# Editing a minibinder against D,D-heptose 1,7-bisphosphate phosphatase

Our target is D,D-heptose 1,7-bisphosphate phosphatase from Acetobacteraceae.

Target sequence: MLERRPIVPGTPALFLDRDGVVNIDTGYLSDPESVTLRDGAAKMIAAFNAAAWPVVIVSNQSGLGRGYFDLCTMLAVQERIEAMLLQEGAYINAVFLCGADPDDISPLAKWRKPEPGMLTTAGLLYGIDLARSVLVGDKISDMQAAASAGLCRGFLVEDCFTSSIQTIPIHTVNHLSEIFPEFLLS

Starting binder: MKKEKHFVIIIVRATRSEKKEIKKRLKELKKENPDIYDYKLKVDDSESDDLDKYDKFVIIFVIR

A model of the two together, with the target as the first chain:
Amino acid sequence: MLERRPIVPGTPALFLDRDGVVNIDTGYLSDPESVTLRDGAAKMIAAFNAAAWPVVIVSNQSGLGRGYFDLCTMLAVQERIEAMLLQEGAYINAVFLCGADPDDISPLAKWRKPEPGMLTTAGLLYGIDLARSVLVGDKISDMQAAASAGLCRGFLVEDCFTSSIQTIPIHTVNHLSEIFPEFLLS
Amino acid sequence: MKKEKHFVIIIVRATRSEKKEIKKRLKELKKENPDIYDYKLKVDDSESDDLDKYDKFVIIFVIR
Repeated sequence: MLERRPIVPGTPALFLDRDGVVNIDTGYLSDPESVTLRDGAAKMIAAFNAAAWPVVIVSNQSGLGRGYFDLCTMLAVQERIEAMLLQEGAYINAVFLCGADPDDISPLAKWRKPEPGMLTTAGLLYGIDLARSVLVGDKISDMQAAASAGLCRGFLVEDCFTSSIQTIPIHTVNHLSEIFPEFLLS
Repeated sequence: MKKEKHFVIIIVRATRSEKKEIKKRLKELKKENPDIYDYKLKVDDSESDDLDKYDKFVIIFVIR
């Protein structure tokens, strides 16, 4: 039986993009049976679970705003991802999904990465210490969102190696196994 | 409603005490963000009792 740790206000969190970090990105993923976890994702998450860091997914889901899939479909994909993680001994504390498409000019656009709204909202709702928190993503927009929210650092998971950002340290990694809680204590 | 496609969806697994605190903070969040028109939908978790001892609930912000 896996025991979840509650989110404790005042602690740093591990923020994760979903597609391309937790699961393989297939573009507008809408079929739960097509979910494949990224190698090393469950192990990384479990390590942060064990260190009592809240683990929070923050994901742009523009397929919802574009009408490519509906809410029930999106929730089914998310449920499948979390079920597969649980089978590997890892769990997610909270999930933020923003359905705005890239052209959205409404106030919802503030929550679509690279805007920091999902990160800052997580900080407000759970009392997360954003300044000591980190984000793992596979896109520059993830690093930009982390910097805008004042996170401690970002990890860019990239085959291409290119780093471009600035107001916080960005570490490019080849494998998720390079990311662990003890790294962040130094 | 014509603008329901543009929302933020928050999925939380929480103990009873965590639920109470989250609901309090949601009220504060709504007060501080007048663009949030409503929040709704609580989906009771039809979960496995063996693997998860927390209630799941989904918060959907509706923005006009």

Every structure and effect we discuss comes from computer prediction rather than measurement.

## The first strand, helix and nearby loops

As a result of Ile10Val/Ile22Phe, predicted affinity is neither gained nor lost. The shorter valine gives up packing on the target's Phe96 and only grazes its Val95, while Phe22 rests on target Tyr126 as isoleucine did. The starting design remains our reference.

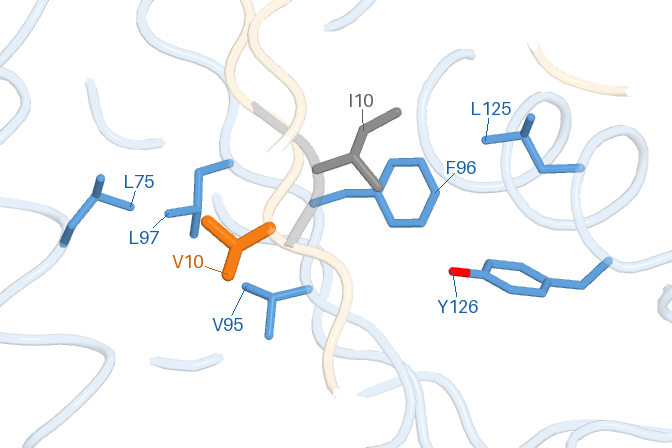
Ile10Val near target Val95 and Phe96, with the old side chain gray, the new one orange and target residues blue. The close-ups each come from a single predicted structure, whose polar contacts are dashed; a bond that most other predictions lack is treated as absent in the text.

Lys5Ile/Arg25Lys appears binding-neutral in the model. Position 5 leaves target Gly65, and Lys25 keeps touching target Leu125 but drops arginine's hydrogen bond to the Leu124 backbone. Those contacts seem dispensable here.

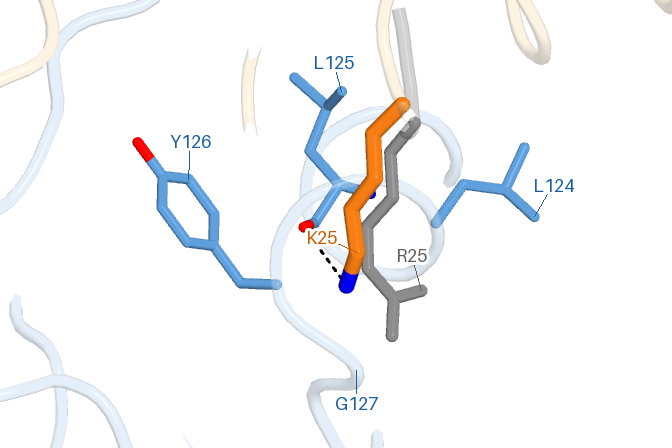
Arg25Lys beside target Leu124 and Leu125.

The complex with His6Asn/Asn33Asp is likely tighter than with the reference. Asn6 retains histidine's contacts with target Asp104 and Leu108 and adds Ala100, while binder Tyr37 gains packing on target Trp111 and a hydrogen bond to Thr121. Position 33 has no steady contact either way, but we cannot separate the two edits. This mutant becomes the reference.

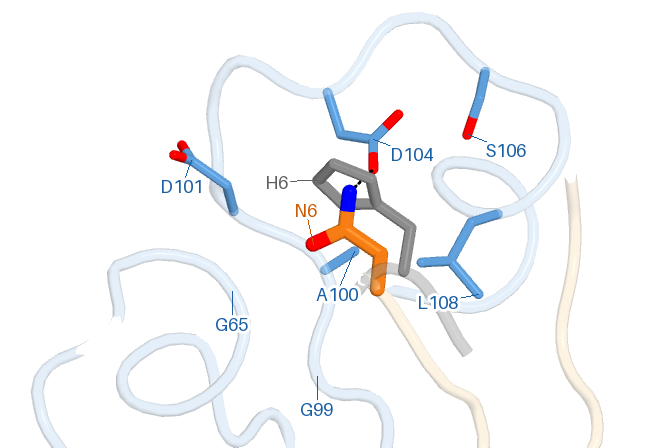
His6Asn among target Ala100, Asp104 and Leu108.

Ile9Phe is predicted to leave the complex's stability unchanged. This residue pairs backbone to backbone with target Leu97 and lies against Leu71 and Met74. The ring also reaches target Leu64, but binder Phe7 loses that same contact, perhaps an even trade. We keep the reference.

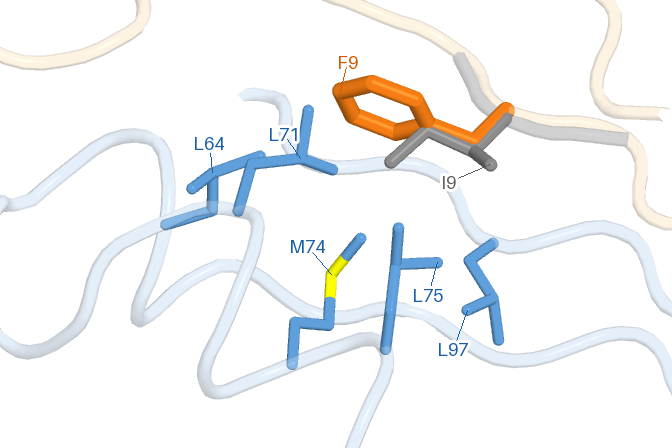
Ile9Phe facing target Leu64, Leu71 and Met74.

Ile9Leu/Ile10Phe behaves in the model as a compromised binder. Leu9 exchanges target Leu71 for Leu75 and Leu97, and Phe10 extends beyond Phe96 to Thr121 and Leu125. Meanwhile, binder Val8, Ile11 and Tyr37 each lose a packing partner, so the added bulk may unsettle its neighbors.

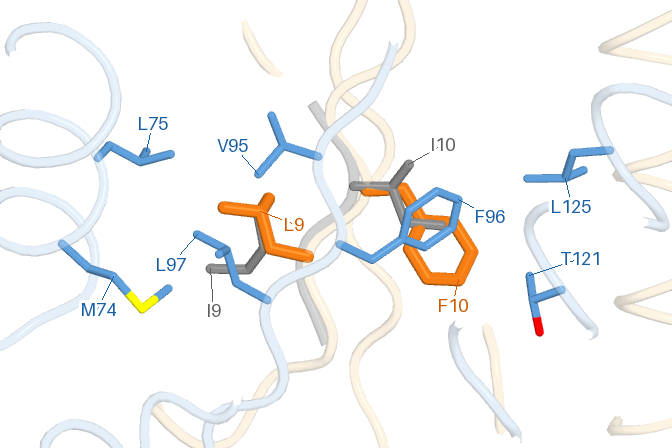
Ile9Leu/Ile10Phe with target Met74, Leu75, Phe96 and Leu125.

The Ile10Arg/Ile22Phe mutant is expected to bind more weakly than the reference. The binder adopts a different pose, with Arg10 on target Leu71 instead of Phe96, and Phe22 on Leu125 as well as Tyr126. Phe22 was tolerated earlier, so I suspect the long, charged arginine suits this hydrophobic site poorly.

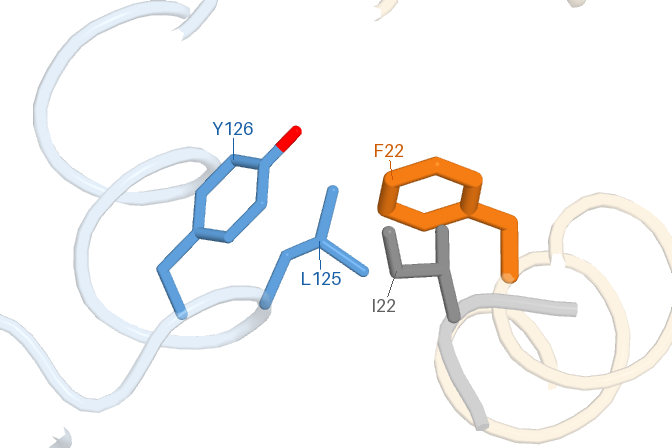
Ile22Phe beside target Leu125 and Tyr126.

With Ile9Phe/Ile10Val, predicted affinity is gained, and we have a new reference. Both positions keep their target partners, Leu71 and Met74 for Phe9, and Phe96 for Val10. Binder Arg13 gains a backbone hydrogen bond to target Asn93, although binder Asn6 lets go of Asp104 and Leu108. Phe9 alone was neutral, so valine, alone or together with the ring, may help the strand settle.

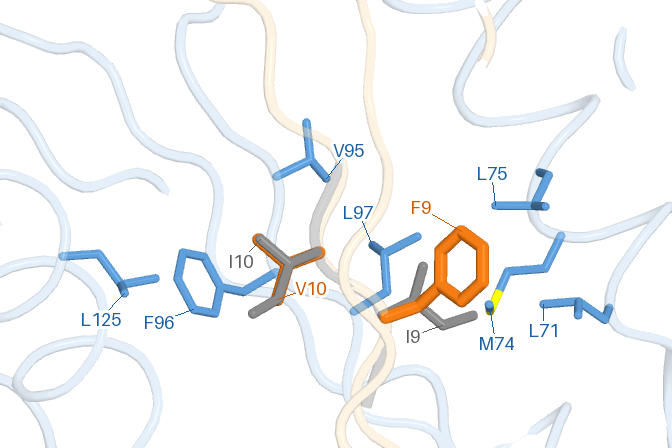
Ile9Phe/Ile10Val against target Leu71, Met74 and Phe96.

## The third strand

Taken on its own, Phe61Ile appears to disfavor binding strongly in the prediction. The binder's phenylalanine spans target Trp111 and Thr121, whereas isoleucine reaches only Trp111. Binder Arg13 also loses its bond to target Asn93. A broad, flat ring probably fills this spot better than a branched chain.

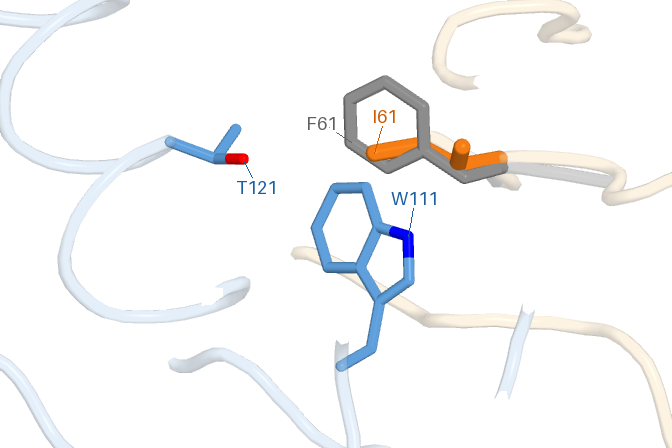
Phe61Ile beside target Trp111 and Thr121.

## The end of the first strand and the outer loops

The complex with Val12Glu/Arg13Glu is likely far looser than with the reference. In the reference, Val12 just brushes target Asn93 and Tyr126, and Arg13 forms salt bridges with target Glu79 and Glu82. New negative charges could repel that acidic pair, but the mutant has no reliable pose to inspect.

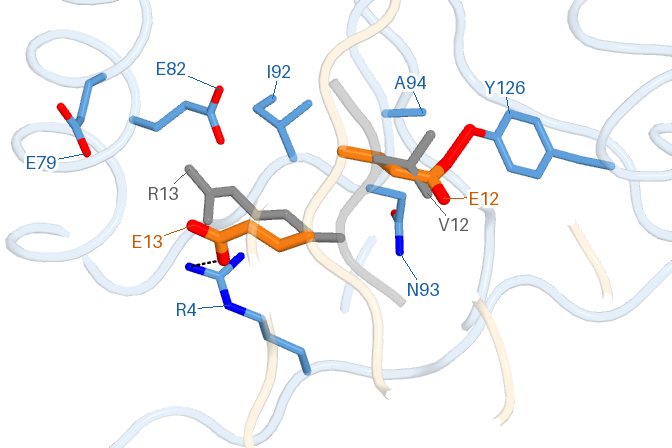
Val12Glu/Arg13Glu near target Arg4, Glu79, Glu82 and Tyr126.

Val12Glu/Ile36Val is predicted to destabilize the complex greatly. Ile36 ordinarily sits against target Lys110 and Trp111, and valine would offer them less surface. Again the binder's placement is uncertain, though both unplaced mutants share Glu12.

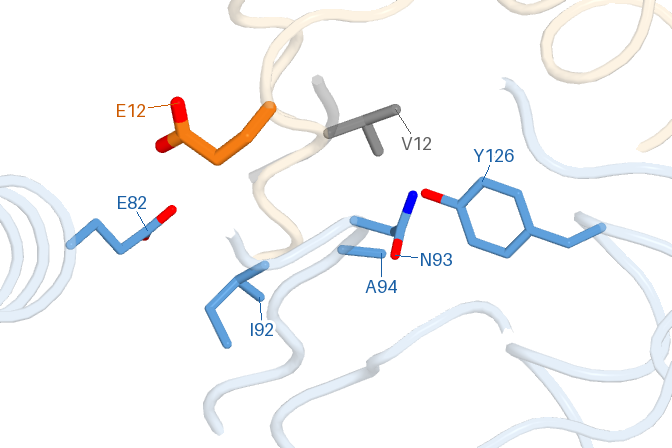
Val12Glu near target Glu82, Asn93 and Tyr126.

Arg13Glu/Arg64Lys is modelled as a poorer binder. Glu13 turns a like-charge encounter with target Arg4 into a salt bridge, but gives up the bridges to Glu79 and Glu82 and the bond to Asn93. Binder Lys56 loses Glu79 too, and position 64 loses its faint touch on target Pro107. The charge swap looks like a bad trade, though either edit could contribute.

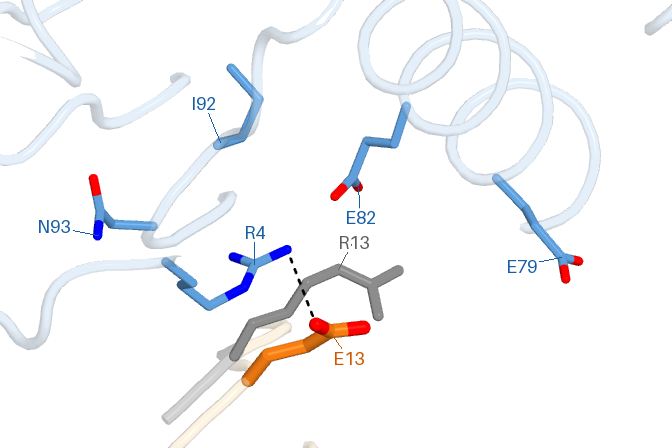
Arg13Glu among target Arg4, Glu79 and Glu82.

Val12Glu alone is expected to bind far more weakly than the reference. The glutamate packs against target Tyr126 and hydrogen-bonds to it, yet neighboring Arg13 on the binder loses its links to target Glu79, Glu82 and Asn93. This edit could therefore account for much of the loss in both earlier pairs containing it.

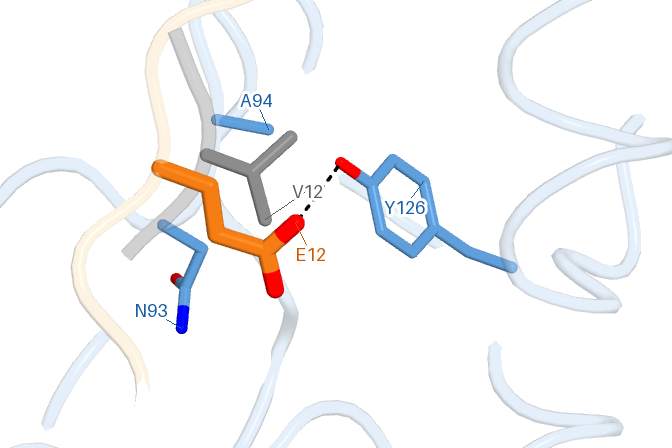
Val12Glu beside target Asn93, Ala94 and Tyr126.

## Both ends of the first strand and the binder's tail

As a result of Phe7Ser, predicted affinity rises, and this mutant becomes the reference. In the previous reference, the ring has no steady packing partner, and serine preserves the backbone hydrogen bond to target Gly99. Binder Lys5 gains a backbone bond to target Ala100 and binder Ile11 packs on Val95, while the bond from binder Arg13 to Asn93 goes. Removing idle bulk may let this end of the strand lie closer.

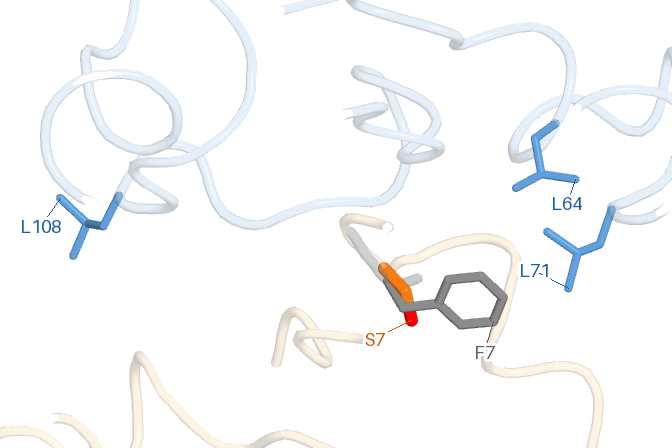
Phe7Ser near target Leu64, Leu71 and Leu108.

On this reference, Val12Glu appears to disfavor binding in the model. Where valine only skims target Tyr126, glutamate hydrogen-bonds to it and also contacts Ala94. But the bond between binder Lys5 and target Ala100 disappears, as does packing of binder Val8 on Met118 and Ile11 on Gln78. Accommodating the charge may disturb the whole strand.

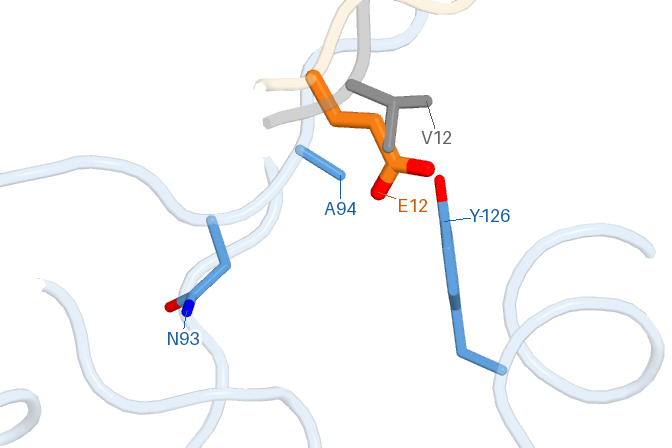
Val12Glu with target Ala94 and Tyr126.

The complex with Arg64Lys is likely looser than with the reference. Neither side chain has a steady target contact, so local chemistry does not explain this. Elsewhere, binder Lys5, Val8 and Phe61 lose target Ala100, Met118 and Thr121, respectively. It also cautions us against blaming Glu13 alone for the earlier pair.

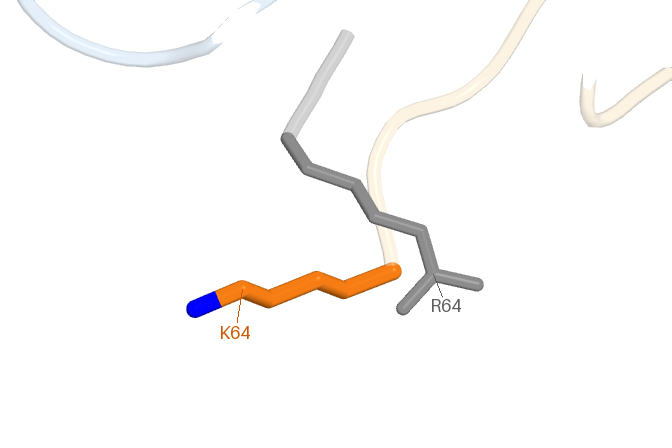
Arg64Lys, with the old binder laid onto the new pose and no target residue close enough to draw.

Val12Glu/Ser17Lys is predicted to destabilize the complex. Position 17, in the binder's helix, stays clear of the target before and after. Glu12 again meets target Ala94 and Tyr126, with the same losses along the strand as it produces alone, so the lysine offers no evident rescue.

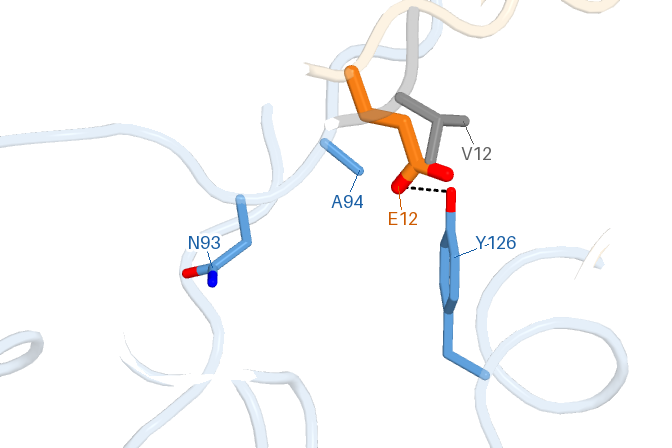
Val12Glu next to target Asn93, Ala94 and Tyr126.

## The whole interface

Our best design carries His6Asn/Phe7Ser/Ile9Phe/Ile10Val/Asn33Asp. It is predicted to bind far better than the start, with a confidently modelled interface.

Final binder: MKKEKNSVFVIVRATRSEKKEIKKRLKELKKEDPDIYDYKLKVDDSESDDLDKYDKFVIIFVIR

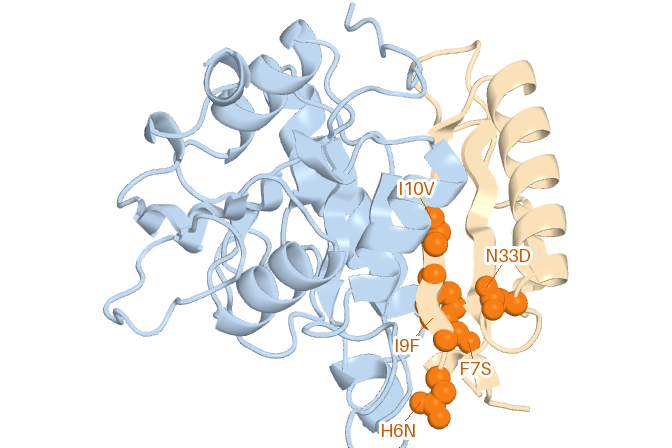
The final complex, with the target pale blue, the binder pale orange and the changed side chains as orange spheres.

So what does this target want? The predictions favor a binder strand whose backbone pairs with target Gly99, Leu97 and Val95, through positions 7, 9 and 11. They favor a small serine at 7 and hydrophobic side chains after it: Val8 against target Trp111 and Met118, Phe9 against Leu64, Leu71 and Met74, a compact Val10 against Phe96, and Ile11 against Leu75. Asn6 and Asp33 arrive as a favorable pair, though neither holds a steady contact in the end.

Around that strand, the models favor an aromatic ring at binder position 61, joining Tyr37 over target Trp111 and Thr121. Binder Ile22, Leu26 and Leu29 cover the target's Leu124 to Tyr126, and binder Lys56 pairs with target Glu79.

The predictions argue most clearly against glutamate at binder position 12 and isoleucine at 61. More tentatively, they disfavor bulk or charge at 10 and replacing the arginines at 13 and 64. Throughout, a new contact seems worth little if the rest of the strand loses its fit.